# Mutating a minibinder against an ESAT-6-like protein

The target was an ESAT-6-like protein from Actinomycetes, a member of a family of small helical proteins. The site ran along its helices and took in the loop between them.

Target sequence: MSMIKVTSTELDAVSTQLTATSGDISTQLSSARGHVDGLVNEGWAGAASLSFKELYEEWNRSADQLKVALDGIAAQLKAAAKAYQDTEDSLASQLRG

Starting minibinder, 63 residues: MSRKTIKKALRFLIPILIAQTRYLSDVVDAVSPDDDGLSDEVKDAKKKMRKGLRRLEDIADKA

All structures and effects on binding described here were computed, not measured. Each step mutated the template, meaning the best design so far, and was compared with it. The starting design could not be placed on the target with confidence.

## Step 1: L13→F

Binder L13, in helix 1, was replaced by an aromatic residue; its original contacts were unknown. The mutant scored below the template and was dropped. It too lacked a reliable binding position, so contacts could not explain the result.

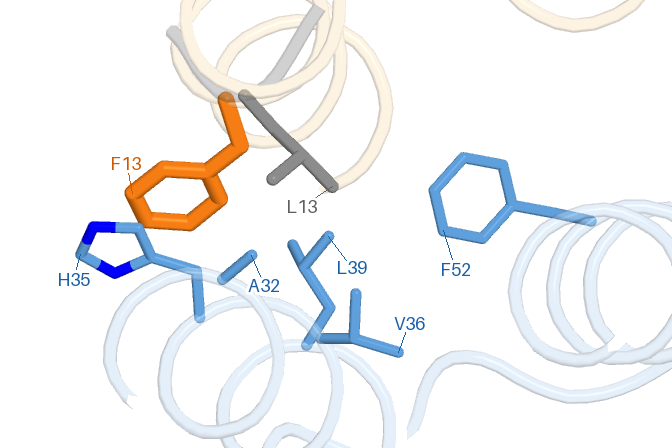
L13→F near target H35, V36 and F52, with the old side chain in gray, the new one in orange and target residues in blue. These views use one predicted model apiece and draw its polar contacts as dashes; the text follows the consensus of the predictions, so the two can differ.

## Step 2: L10→E and L24→I

Two helix 1 leucines, neither with known partners, became an acidic residue and a β-branched isomer. The modelled interaction stayed about the same, and the pair was not kept. Placement remained uncertain, and the individual effects could not be separated.

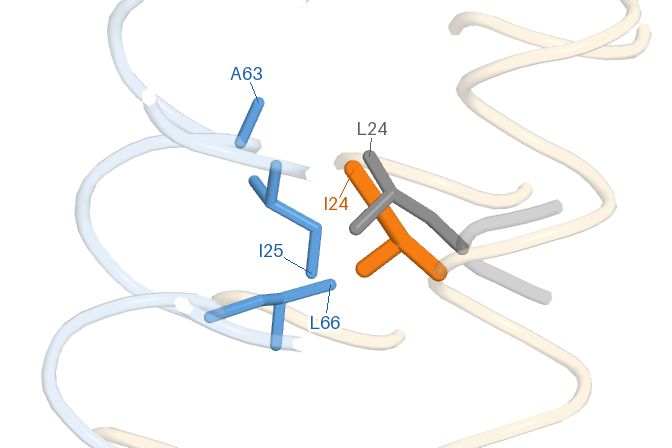
L24→I with target I25, A63 and L66.

## Step 3: L56→D

In binder helix 2, L56, whose contacts were also unresolved, gave way to a short, charged side chain. The result was a predicted loss, and leucine stayed. Aspartate is costly to bury and forms helices poorly, but without a dependable structure either explanation was a guess.

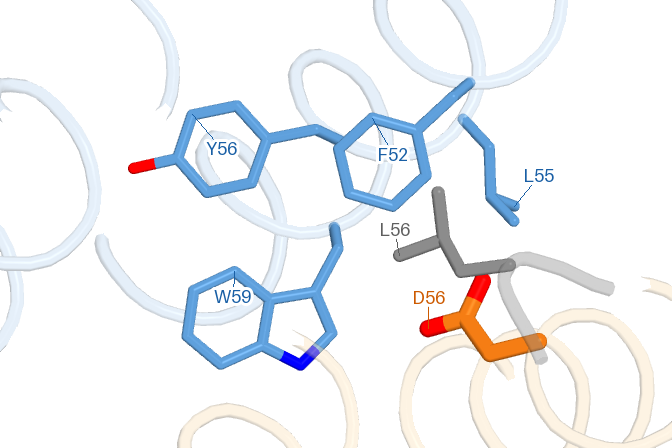
L56→D with target F52, L55, Y56 and W59.

## Step 4: A9→I

Binder A9, in helix 1 and without established contacts, was enlarged to isoleucine. The design scored level with the template and was set aside. The added hydrophobic bulk did not settle the binder's position.

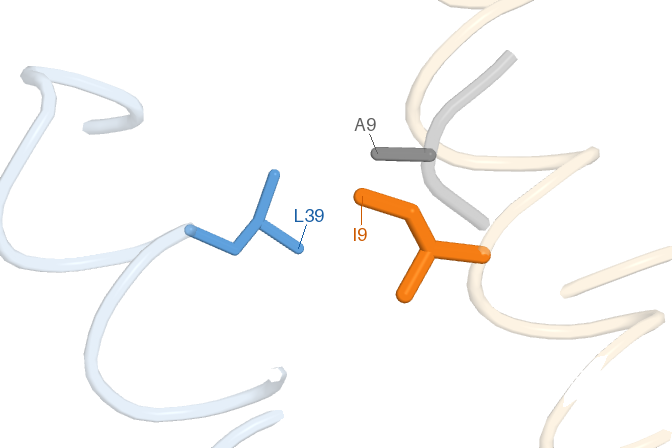
A9→I with target L39.

## Step 5: L10→I

Binder L10, still without a defined partner, was swapped for its isomer. This mutant underperformed in silico and was discarded. Its placement was too uncertain to show why, particularly as the pair containing glutamate here had made little difference.

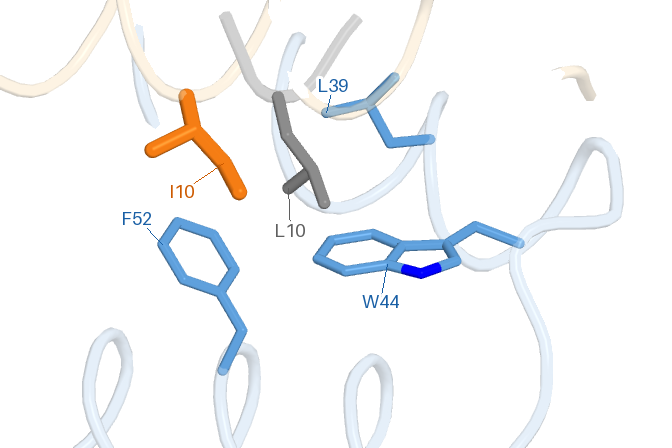
L10→I with target L39, W44 and F52.

## Step 6: L13→A

Binder L13, its surroundings still uncertain, was trimmed to alanine. The modelled interaction got weaker, so the template stood. No reliable complex emerged, although losses with both a smaller and a larger residue suggested that size mattered here.

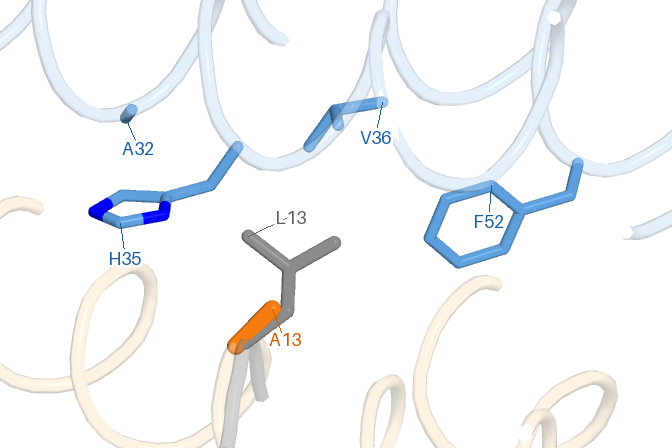
L13→A with target A32, H35, V36 and F52.

## Step 7: Y23→R

Binder Y23, in helix 1 and with no assignable contacts, became a positively charged arginine. The modelled interface improved greatly, and this design became the template.

The binder now had a defined position, in which R23 formed a salt bridge with target D24 and lay against target I25. Arginine can offer a charged tip to an acid and a hydrocarbon stem to a nonpolar neighbour. That pairing probably helped fix the alignment of the helices.

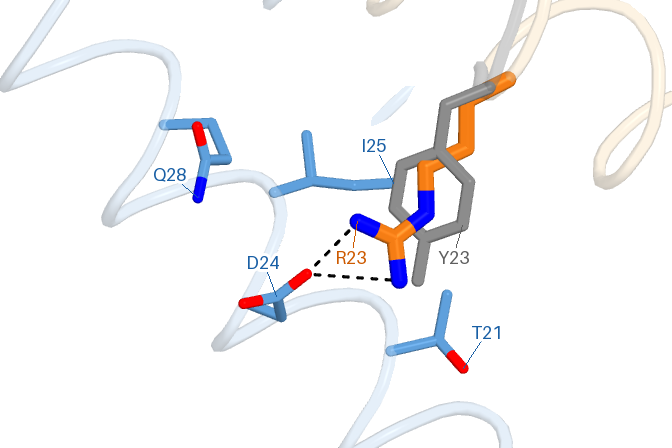
Y23→R with target T21, D24, I25 and Q28.

## Step 8: L13→I

Binder L13, which now rested against target V36 and F52, was changed to isoleucine. A large predicted gain followed, and the mutation was carried forward.

I13 kept V36 but contacted target H35 in place of F52. Isoleucine is the same size as leucine but branches closer to the backbone, so a better fit of shape was the likely cause. A preference for medium size also agreed with the phenylalanine and alanine results, though those came from the starting design.

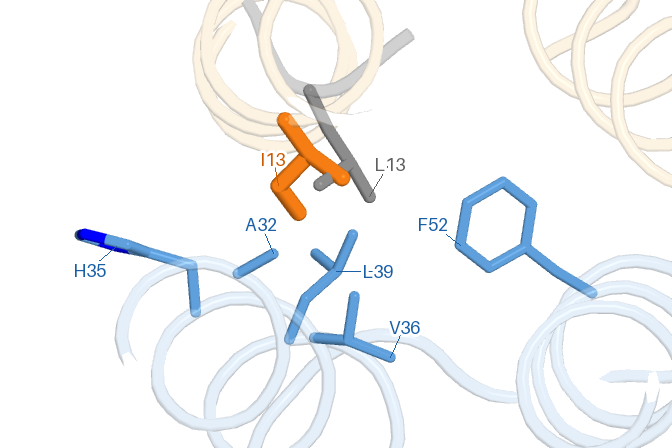
L13→I with target H35, V36 and F52.

## Step 9: G52→N

Binder G52, in helix 2, only grazed target W59 and was replaced by asparagine. The mutant scored far below the template and was rejected.

N52 pressed against target L55 and W59, while binder V42 picked up target A69 and binder M49 picked up target S62. Added contacts alone therefore did not account for the result. A polar amide may have been poorly accommodated where glycine had let the helices approach closely.

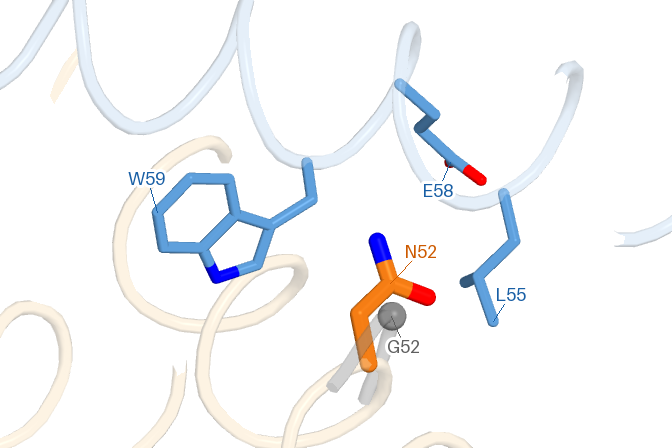
G52→N with target L55, E58 and W59.

## Step 10: Q20→I and L56→M

Binder Q20, in helix 1, lay against target Q28, L29 and W59, and binder L56 against target F52, L55, Y56 and W59. They became isoleucine and methionine, respectively. The double mutant outperformed the template in silico and replaced it.

Both new residues kept the same partners. Elsewhere, binder I13 reached target L39, and binder M49 traded target L66 for S62. Isoleucine may have suited its largely nonpolar surroundings better than an amide, and flexible methionine may have adapted to the aromatic rings. Neither was tried alone, so the gain belonged to the pair.

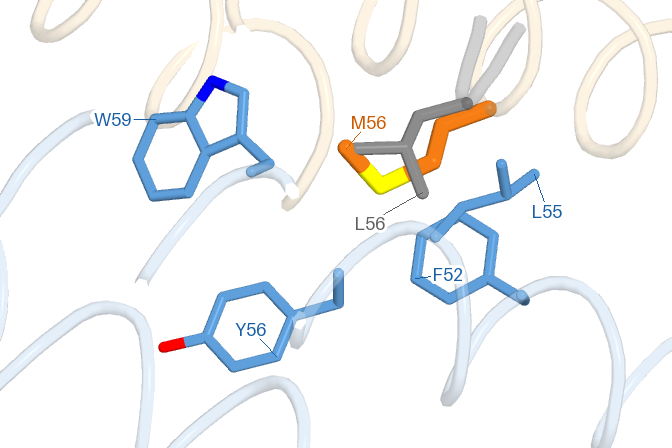
L56→M with target F52, L55, Y56 and W59.

## Step 11: L10→A and V27→L

In helix 1, binder L10 nestled against target L39, W44 and F52, and binder V27 touched target L70. The first was shortened to alanine and the second lengthened to leucine. The modelled interface deteriorated sharply, and neither mutation was kept.

A10 only brushed L39, and binder M1 and A9 lost that residue. L27 added target L18 and T21, and binder M49 regained target L66. Lost packing at position 10, crowding at position 27, or both could have been responsible.

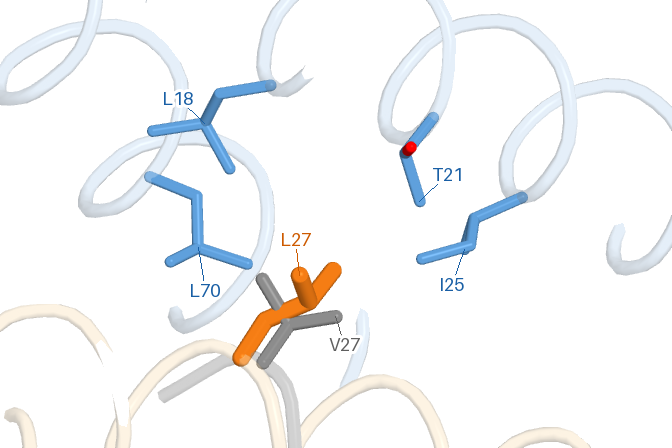
V27→L with target L18, T21 and L70.

## Step 12: L10→A

Binder L10, with the same partners, was now shortened on its own. This gave a predicted loss, milder than the pair's, and leucine was retained.

A10 again hardly reached target L39; binder M1 lost L39, and binder M49 regained target L66. Leucine probably filled space beside the target's aromatic rings, at least in this settled arrangement. The comparison also implied that V27→L had added to the previous loss despite its extra contacts.

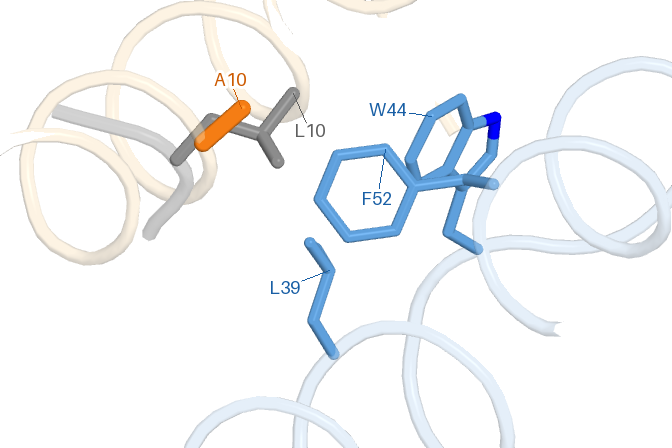
L10→A with target L39, W44 and F52.

## Step 13: M56→F

Binder M56, set among target F52, L55, Y56 and W59, became phenylalanine. The modelled interaction got weaker, and methionine stayed.

F56 had the same partners, but binder I59 lost target S51, binder V42 moved from target L66 to A69, and binder M49 gained L66. The rigid ring may have nudged helix 2 out of position. Together with the aspartate result, this suggested a preference for a nonpolar, pliable side chain.

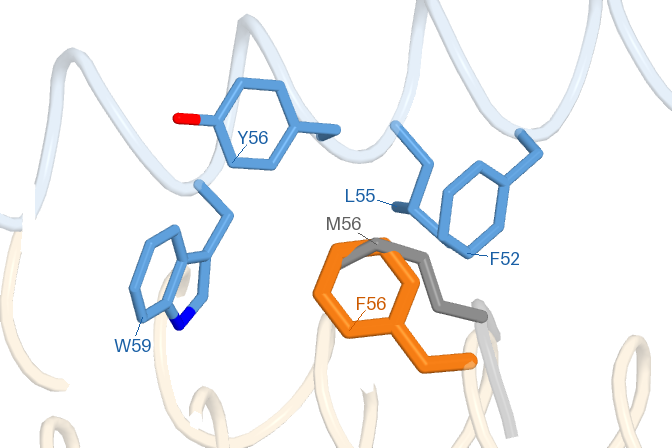
M56→F with target F52, L55, Y56 and W59.

## Step 14: S32→L

Binder S32, a loop residue with no consistent target contact, was changed to leucine. There was no appreciable predicted gain or loss, and the template was unchanged. L32 did reach target I73, but a contact from a loop at the edge of the site apparently added little.

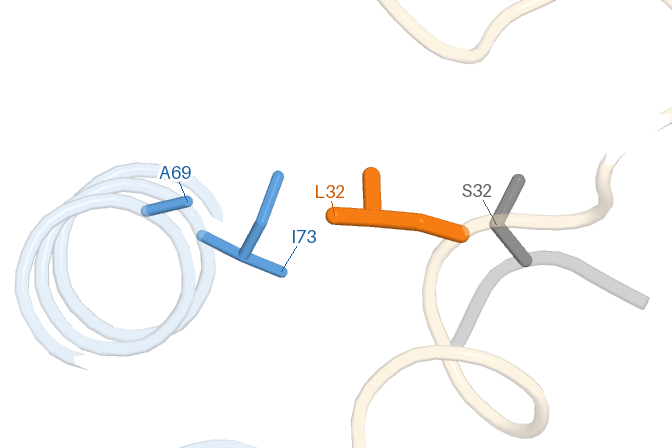
S32→L with target A69 and I73.

## Step 15: M49→L

Binder M49, in helix 2, lay against target W59, S62 and A63 and was replaced by leucine. The mutant scored about even with the template and was not adopted. L49 kept those partners, while binder V42 shifted from target L66 to A69. Either medium-sized hydrophobic residue seemed able to fill this space.

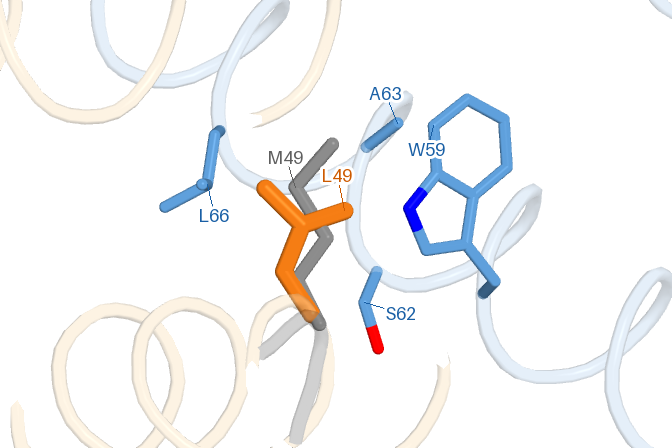
M49→L with target W59, S62 and A63.

## Step 16: E57→Q

Binder E57, in helix 2, made no lasting contact with the target and was neutralized to glutamine. The modelled interface was essentially unchanged, and glutamate stayed. Q57 also remained clear of the target, which probably explained why the charge mattered so little.

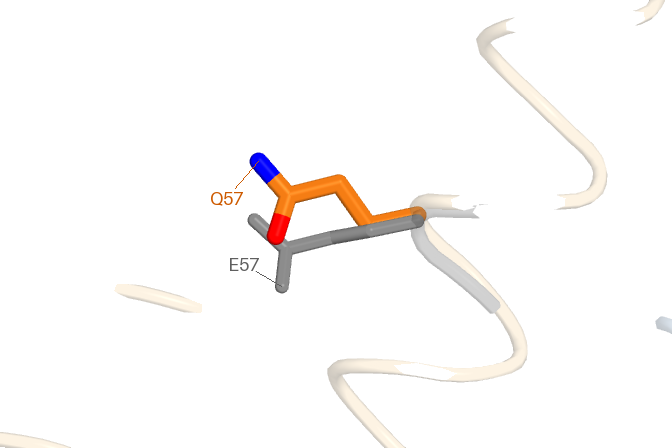
E57→Q, with no target residue close enough to be drawn.

## The resulting design

The best design was the template from step 10, carrying L13→I, Q20→I, Y23→R and L56→M. It scored far above the starting design, and its interface was predicted with confidence.

Final sequence: MSRKTIKKALRFIIPILIAITRRLSDVVDAVSPDDDGLSDEVKDAKKKMRKGLRRMEDIADKA

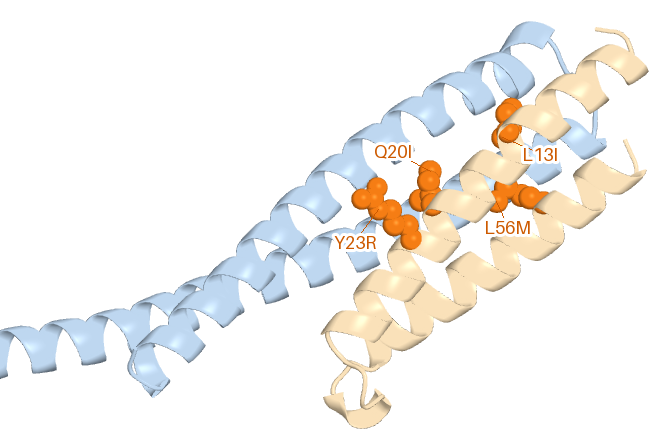
The final complex, with the target in pale blue, the binder in pale orange and the side chains that differ from the start as orange spheres.

## What this target wants from a binder

The predictions favored a closely fitted hydrophobic face with a well-placed positive charge. The largest predicted gains came from arginine at binder position 23, paired with target D24, and isoleucine at position 13, beside target H35 and V36.

Around the target's aromatic residues, they favored medium-sized nonpolar side chains: leucine at binder position 10 against W44 and F52, and isoleucine at 20 with methionine at 56, supported only as a pair, against W59. Position 49 accepted methionine or leucine. Binder L24, V27 and V28 extended the packing toward target L66 and L70, and binder T21 hydrogen-bonded to target W59, though the individual contributions of these residues were not established.

The predictions disfavored asparagine in place of binder G52, aspartate or phenylalanine at 56, alanine or phenylalanine at 13, alanine or isoleucine at 10, and probably leucine at 27. The mutations tried at 9, 32 and 57 made little difference. Overall, shape and chemical fit counted for more in the model than simply adding contacts.